# A nanobody against Gordonia holo-[acyl-carrier-protein] synthase

The target is holo-[acyl-carrier-protein] synthase from Gordonia: MRISVGCDLIDVADVAESIDTFGDRYLHRVYTEQEVAACEGSAFAERLAARFAAKEAVIKALGMVDVPTPLREIEVVSRAGVPSVVLSGGVARWADACGWSGSSVSLSHTGSQAMAVVMGFVRE

The starting nanobody, numbered sequentially: EVQLVESGGGLVQAGGSLRLSCVASGISLSRKMRAWYRQPPGNERDWVATISRLMIFYADSVKGRFTVSRDNAKNTLYLQMNSLEPEDTATYYCWDKASEIWGQGTLVTVSS

A model of the two together, with the target as the first chain:
Amino acid sequence: MRISVGCDLIDVADVAESIDTFGDRYLHRVYTEQEVAACEGSAFAERLAARFAAKEAVIKALGMVDVPTPLREIEVVSRAGVPSVVLSGGVARWADACGWSGSSVSLSHTGSQAMAVVMGFVRE
Amino acid sequence: EVQLVESGGGLVQAGGSLRLSCVASGISLSRKMRAWYRQPPGNERDWVATISRLMIFYADSVKGRFTVSRDNAKNTLYLQMNSLEPEDTATYYCWDKASEIWGQGTLVTVSS
């Protein structure tokens, strides 16, 4: 089994500006309804930024650089505060082709920055 | 000083294509929100498209016909306009959200 790693660090301000500028157009294009609902409340932009970083980290771990990627197909699901990644559609097919059997994700943020690290478990 | 300079406008027949350029100085275009707006003759300035570190958004009226891209090495933002219609006739402006600076504009005229 091989490990594929991706990580991404982003400015929360970029997410906040997208929300301010485009509202639901931004949110519905990038996030699932479940992801938005999970982030509502305090630190809304920070938590959404961390999930954006997770989607980018998955893309990097899958080697999908410069490939148009529907970000909603990379969903960060939270169960009792523990995040995980669920893939669907074309991204799921790409991951299967690469031999991904599972993944692990960790998220973190401050008031100004958010990051994610993703490890994909790859069958040989 | 921050400056944005648009170029590439001109006269084109309906169905044609043009590529607009916006060269920035005094700021980096990488990882910053930038937009294209247009002002039809005698009308208000309308949003066309926005590119950010995160993604690209298009107005419904241009979706599928216009493409935004950037070349960070040249500090340049592009607007590729295909399948142009007379309704696309306008002065096109490049805009930087952080500095709120506008370019001078470049005129696009689409003849029927």
């Amino acid at each position: 089994m091989r490990i594929s790693v991706g990580c991404d660090l982003i400015d929360v301000a970029d997410v906040a500006e997208s929300i301010d500028t485009f509202g639901d157009r931004y949110l519905h294009r990038v996030y699932t309804e479940q992801e938005v609902a999970a982030c509502e409340g305090s630190a809304f932009a920070e938590r959404l930024a961390a999930r954006f970083a997770a989607k980018e980290a998955v893309i990097k771990a899958l080697g999908m650089v410069d490939v148009p990627t529907p970000l909603r197909e990379i969903e960060v699901v939270s169960r009792a505060g523990v995040p995980s990644v669920v893939l669907s559609g074309g991204v799921a097919r790409w991951a299967d082709a690469c031999g991904w059997s599972g993944s692990s994700v960790s998220l973190s943020h401050t008031g100004s920055q958010a990051m994610a690290v993703v490890m994909g478990f790859v069958r040989e | 000083e921050v400056q944005l300079v648009e170029s590439g406008g001109g006269l084109v027949q309906a169905g044609g294509s043009l590529r607009l350029s916006c060269v920035a100085s005094g700021i980096s275009l990488s990882r910053k929100m930038r937009a294209w707006y247009r002002q039809p003759p005698g009308n208000e300035r309308d949003w066309v498209a926005t590119i950010s570190r995160l993604m690209i958004f298009y107005a419904d009226s241009v979706k599928g016909r216009f493409t935004v891209s950037r070349d960070n090495a040249k500090n340049t933002l592009y607007l590729q306009m295909n399948s142009l219609e007379p309704e696309d006739t306008a002065t096109y402006y490049c805009w930087d959200k952080a500095s709120e600076i506008w370019g001078q504009g470049t005129l696009v005229t689409v003849s029927s």

All structures and binding outcomes here are computed predictions, not measurements.

## CDR2 and the target's helical face

The first trial puts R53K and L54D into the starting design, our initial template. Binder Arg53 forms a salt bridge with target Asp8 and touches Ile10, while Leu54 sits against Asp14, Val15, Tyr26 and Phe52. Predicted affinity falls sharply, and no reliable pose emerges. Aspartate probably suits this largely nonpolar patch poorly, especially beside the target's Asp14.

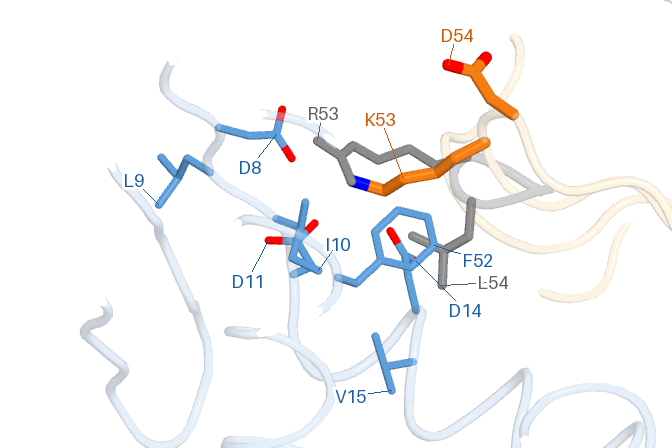
R53K and L54D on the earlier pose near target Asp8, Ile10, Asp14 and Phe52, with old side chains gray, new ones orange and target residues blue. Each close-up shows one of several predicted models, with close polar atoms joined by dashes; the text follows the consensus of the predictions, so the two can differ.

Next come I56M and F57I. Binder Ile56 hydrogen-bonds through its backbone to target Arg29, and Phe57 lies against Phe22, Arg25, Tyr26 and Arg29. Swapping in the pair leaves a weaker predicted binder, with uncertain placement. Losing the ring from an aromatic neighborhood is a plausible cause.

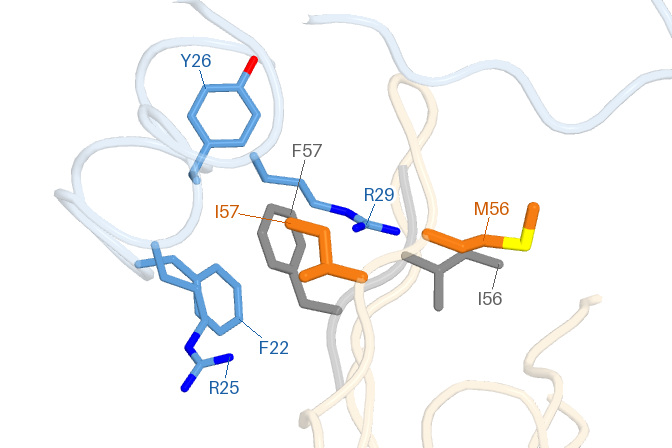
I56M and F57I beside target Phe22, Arg25, Tyr26 and Arg29.

R53K returns with I56S, changing the residues that meet target Asp8 and Arg29. The combination is predicted to be highly beneficial and becomes the template. Lys53 pairs with target Asp11 and touches Asp14, while Ser56 keeps the backbone bond. Either mutation could drive the gain, but lysine's presence here points to L54D as the first trial's problem.

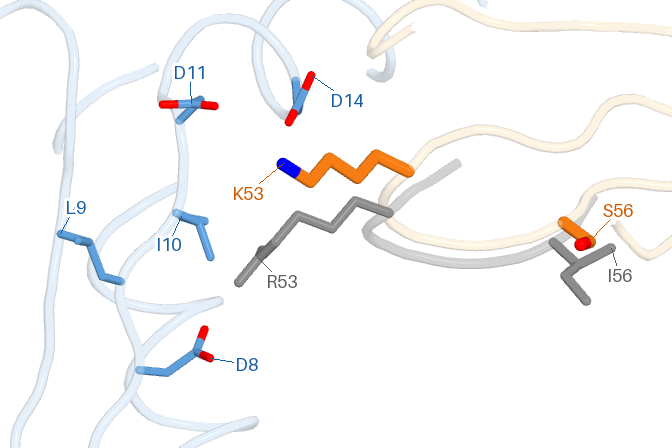
R53K and I56S with target Asp8, Ile10, Asp11 and Asp14.

## Around the target's Phe22

T50F and F57E alter binder residues that both touch target Phe22, with Phe57 also reaching Arg25 and Tyr26. The computed call is much worse, and the pose is unresolved. Phenylalanine may crowd position 50, while glutamate gives up aromatic packing despite the arginines nearby.

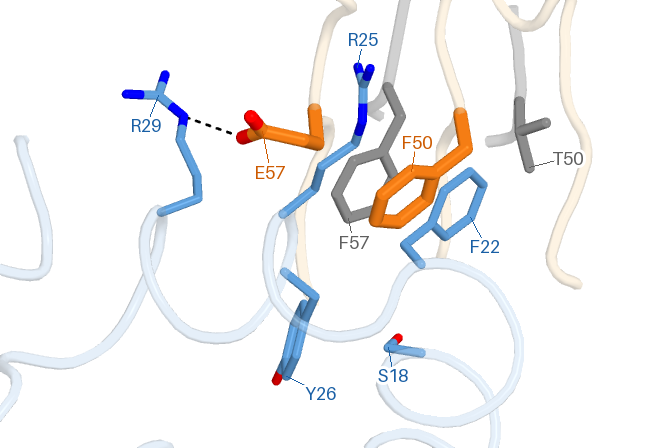
T50F and F57E near target Ser18, Phe22, Arg25 and Tyr26.

M33V and F57M follow. In CDR1, Met33 touches target Glu17, Thr21 and Phe22, the last shared with Phe57. Introduced into the template, they produce a loss in predicted binding. Val33 retains only Glu17, and Met57 misses Tyr26. Binder Ser52 gains a hydrogen bond to target Ser18 and Lys97 a salt bridge to Asp20, apparently too little to offset the thinner packing.

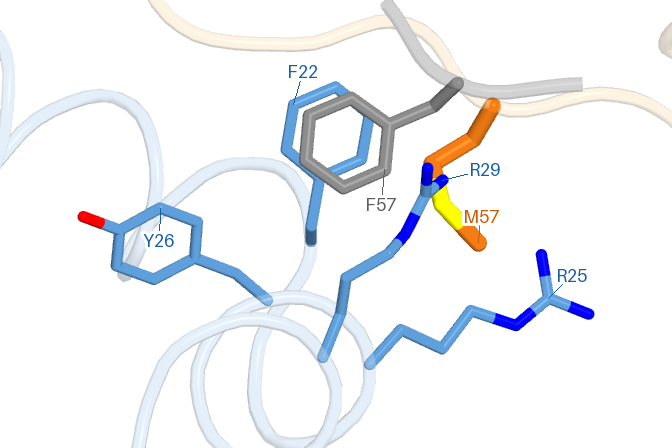
F57M against target Phe22, Arg25, Tyr26 and Arg29.

M33V is then paired with M55I, replacing a methionine that contacts target Tyr26, Arg29, Val30 and Phe52. The modelled interaction benefits, and both mutations carry forward. Ile55 settles against Phe22, Tyr26 and Arg29, and Val33 against Glu17 and Thr21. Binder Ser52 again bonds to Ser18, and Lys53 forms a salt bridge with Asp14. The compact branched residues may let the loops seat better, and the comparison casts suspicion on F57M in the previous trial.

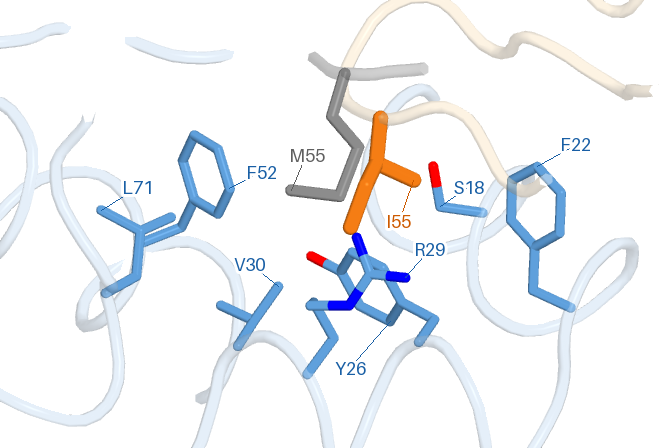
M55I among target Phe22, Tyr26, Arg29, Val30 and Phe52.

V33H, I55Y and Y58Q replace both of those branched residues, plus a tyrosine that grazes target Arg25. Predicted affinity drops steeply, without a dependable pose. Rings at 33 and 55 may be too bulky, though the mutations cannot be separated.

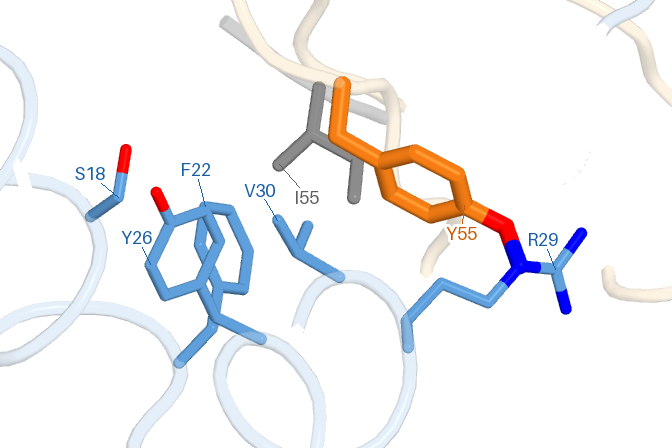
I55Y near target Ser18, Phe22, Tyr26 and Arg29.

The next trial combines I51Y, F57W and Y58Q. Binder Ile51 only brushes target Phe22 and Tyr58 brushes Arg25, whereas Phe57 lies against both, along with Tyr26 and Arg29. These swaps leave a much weaker predicted binder. Trp57 keeps those partners, but Tyr51 and Gln58 make no lasting contact. The hydrogen bonds from Ser52 to target Ser18 and Lys97 to Thr21 vanish, as does Ile55's contact with Phe22, suggesting a disturbed fit.

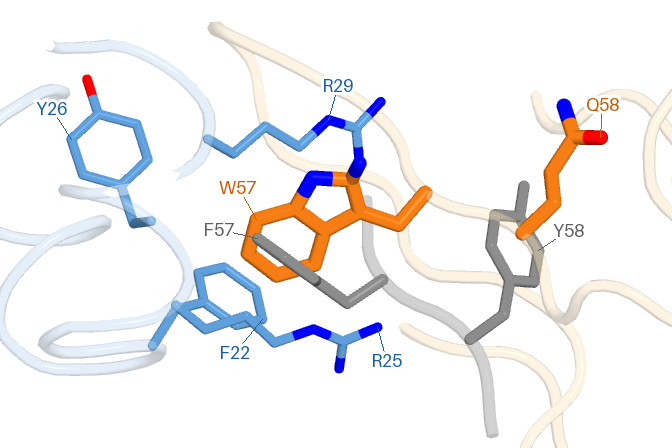
F57W and Y58Q beside target Phe22, Arg25, Tyr26 and Arg29.

## The Ile10 patch and the acidic rim

L54Y changes the leucine nestled among target Ile10, Asp14, Val15, Tyr26 and Phe52, and K97N changes the CDR3 lysine bonded to Asp20 and Thr21. Together they are predicted to be severely detrimental, and the binder cannot be placed with confidence. Tyrosine may overfill the patch, and neutral asparagine cannot form the salt bridge.

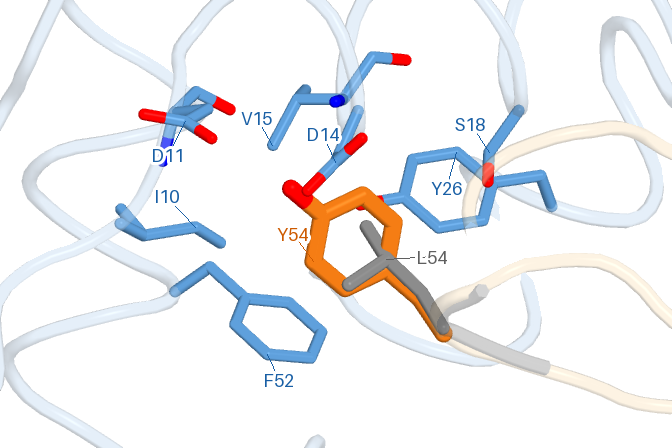
L54Y laid onto the earlier pose among target Ile10, Asp14, Val15, Tyr26 and Phe52.

Then come R31E, S52L and F57M. Binder Arg31 skims target Glu17, Ser52 bonds to Ser18 and touches Phe22, and Phe57 covers Phe22, Arg25, Tyr26 and Arg29. The predicted verdict is far worse. The binder adopts a different pose, with Leu52 against target Ile10, Asp14 and Phe52, and Glu31 close to the like-charged Asp8. Met57 keeps its partners, but leucine lacks serine's hydroxyl and may force the rearrangement.

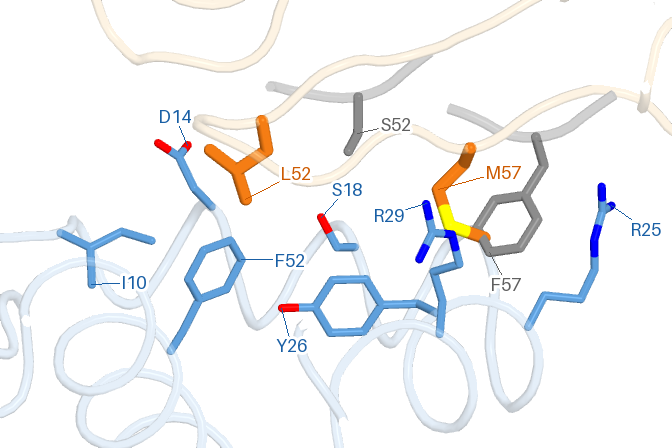
S52L and F57M with target Ile10, Asp14, Ser18, Tyr26 and Phe52.

S30G, K32H and E100N lie at the periphery: binder Lys32 grazes target Glu17, while Ser30 and Glu100 have no persistent partner. They produce a gain in predicted binding, and all three join the template. The contacts are essentially unchanged and do not explain it.

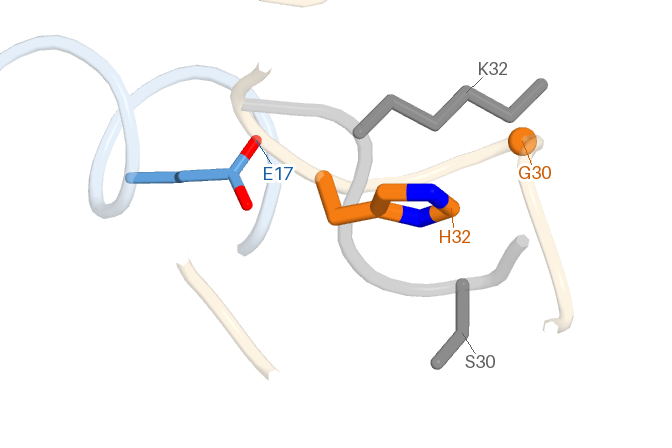
S30G and K32H with target Glu17.

## Ser18 and its neighbors on the target

S52V and F57M replace the binder's hydrogen-bond partner for target Ser18 and its ring against Phe22 and Tyr26. The modelled interaction suffers badly, with no trustworthy pose. Valine is fairly small but has no hydroxyl, so the hydrogen bond may matter, although F57M confounds that reading.

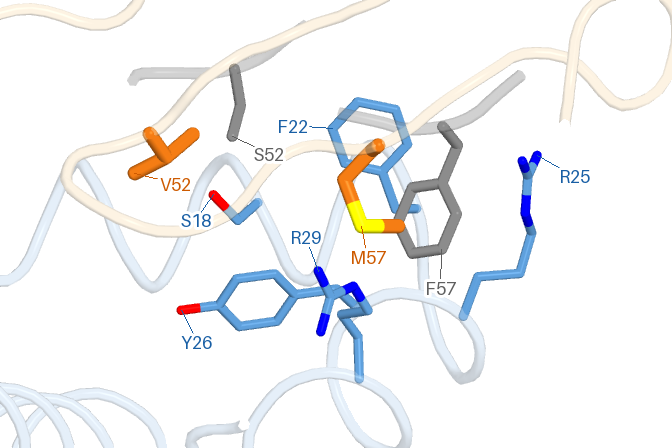
S52V and F57M near target Ser18, Phe22, Arg25 and Tyr26.

S52R and I55W change that same serine and the isoleucine resting on target Phe22, Tyr26 and Arg29. Predicted affinity falls a long way, and the placement is again uncertain. Both side chains are probably too large for this close approach.

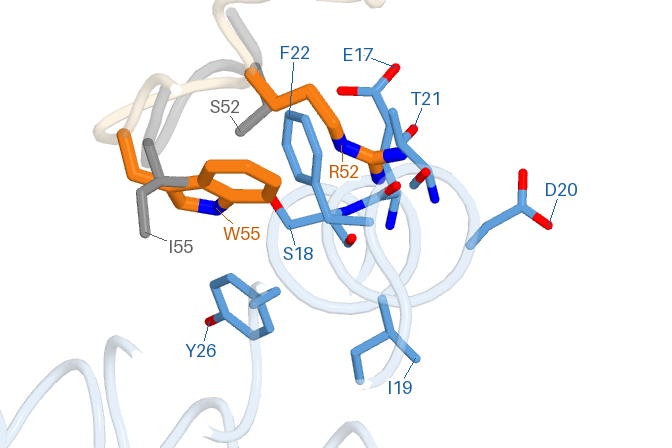
S52R and I55W on the earlier pose beside target Glu17, Ser18, Phe22 and Tyr26.

## CDR1 and the flanks of CDR2

R31K and F57M alter the arginine skimming target Glu17 and the phenylalanine spanning Phe22 to Arg29. The swap leaves a far weaker predicted binder. Lys31 has no steady partner, and Met57 reaches only Phe22 and Arg25. Binder Leu54 also loses Tyr26, while Ile55 trades Arg29 for Val30. Looser packing around Tyr26 may contribute, even though Ser56 regains its backbone bond to Arg29.

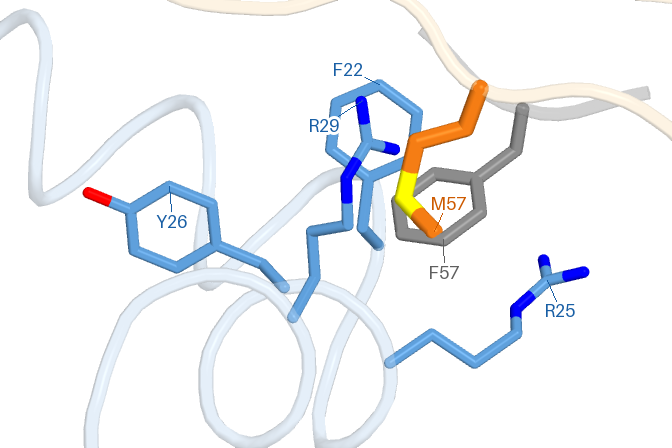
F57M alongside target Phe22, Arg25, Tyr26 and Arg29.

R31E and A98Q change Arg31, with its marginal Glu17 contact, and a CDR3 alanine that has no regular target partner. The pair is predicted to be strongly detrimental. Neither new residue engages the target, and although binder Trp47 picks up Arg25 and Ser56 bonds to Arg29, Leu54 again loses Tyr26. Added negative charge near an acidic surface could hurt, but the contacts hardly account for so large a loss.

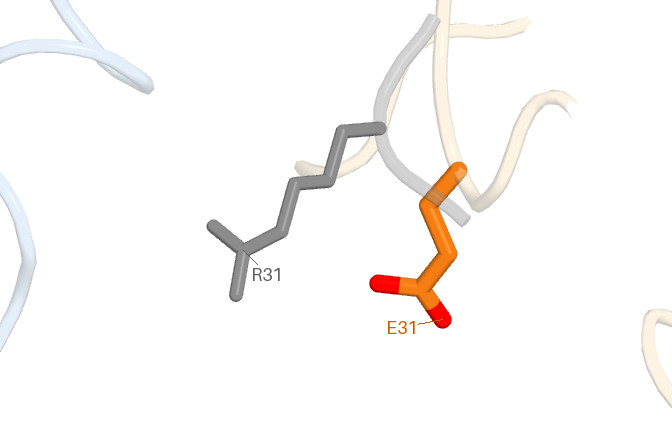
R31E, with the old binder laid onto the new pose and no target residue near enough to draw.

R31E, S52L and F57M recur on the current template, where the original residues meet target Glu17, Ser18 and the Phe22 patch, respectively. The computed call is again far worse. The pose shifts: Leu52 lies against target Asp14 and Phe52, Glu31 brushes Asp14, Met57 misses Arg29, and Val33 leaves Glu17 and Thr21 for Asp14. Losing the serine may again help pull the binder out of register.

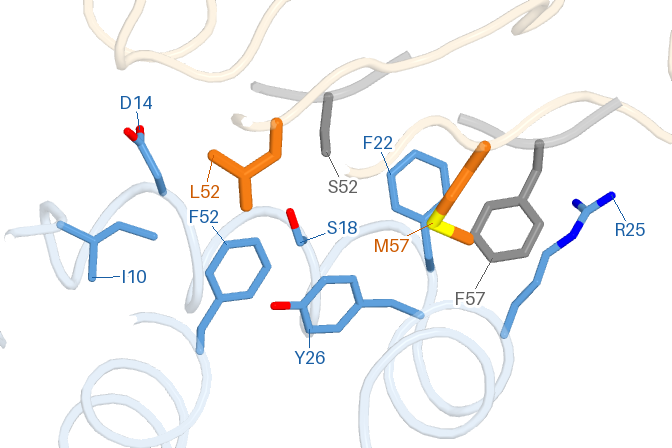
S52L and F57M among target Ile10, Asp14, Ser18, Phe22 and Phe52.

T50W and L54I replace the threonine touching target Phe22 and the leucine in the Ile10, Val15 and Phe52 patch. They produce a large loss in predicted binding, with no well-defined pose. Tryptophan may crowd position 50, as suspected for phenylalanine, and isoleucine's different branching may also fit poorly.

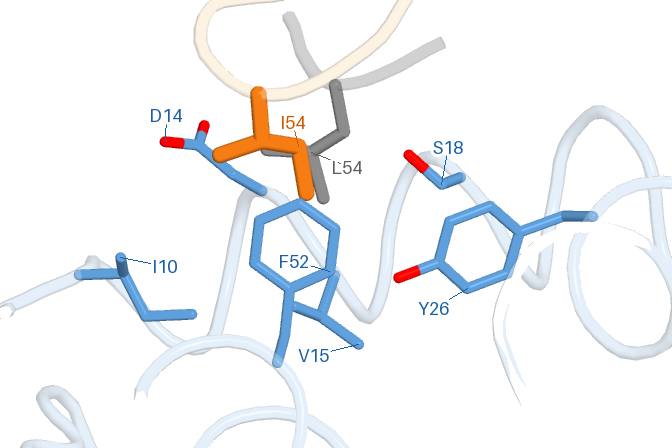
L54I among target Ile10, Asp14, Val15, Tyr26 and Phe52.

## What this target wants

The best design carries S30G, K32H, M33V, R53K, M55I, I56S and E100N, and is predicted to bind far better than the start, with a confidently modelled interface: EVQLVESGGGLVQAGGSLRLSCVASGISLGRHVRAWYRQPPGNERDWVATISKLISFYADSVKGRFTVSRDNAKNTLYLQMNSLEPEDTATYYCWDKASNIWGQGTLVTVSS

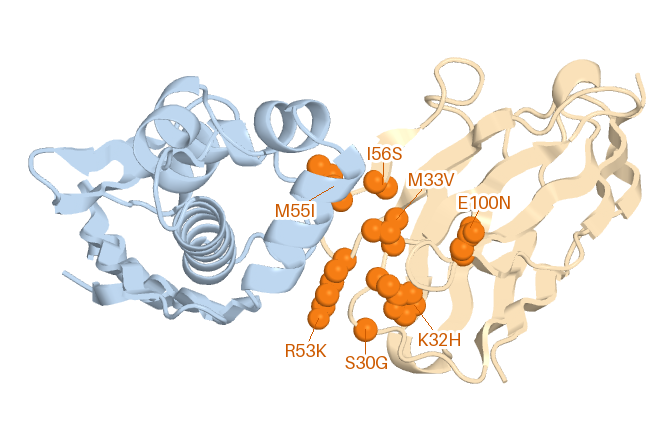
The final complex, with the target pale blue, the binder pale orange and side chains differing from the start as orange spheres.

The predictions favor a hydrophobic CDR2 laid against the target's helices. Binder Leu54 fills the patch at Ile10, Val15, Tyr26 and Phe52, while branched Ile55 and aromatic Phe57 cover Phe22, Tyr26 and Arg29. Small residues suit the close approaches: Thr50 at target Phe22, Val33 at Glu17 and Thr21, and Ser52 with its hydroxyl bonded to Ser18. The acidic rim favors positive charge, with Lys53 meeting target Asp14 and Lys97 meeting Asp20 and Thr21.

The predictions argue against large rings at binder positions 50 and 55, acidic residues at 31, 54 and 57, and replacing Arg31, Ser52, Leu54 or Phe57, even with similar side chains. Every trial changes several residues at once, so these preferences remain inferences from recurring patterns.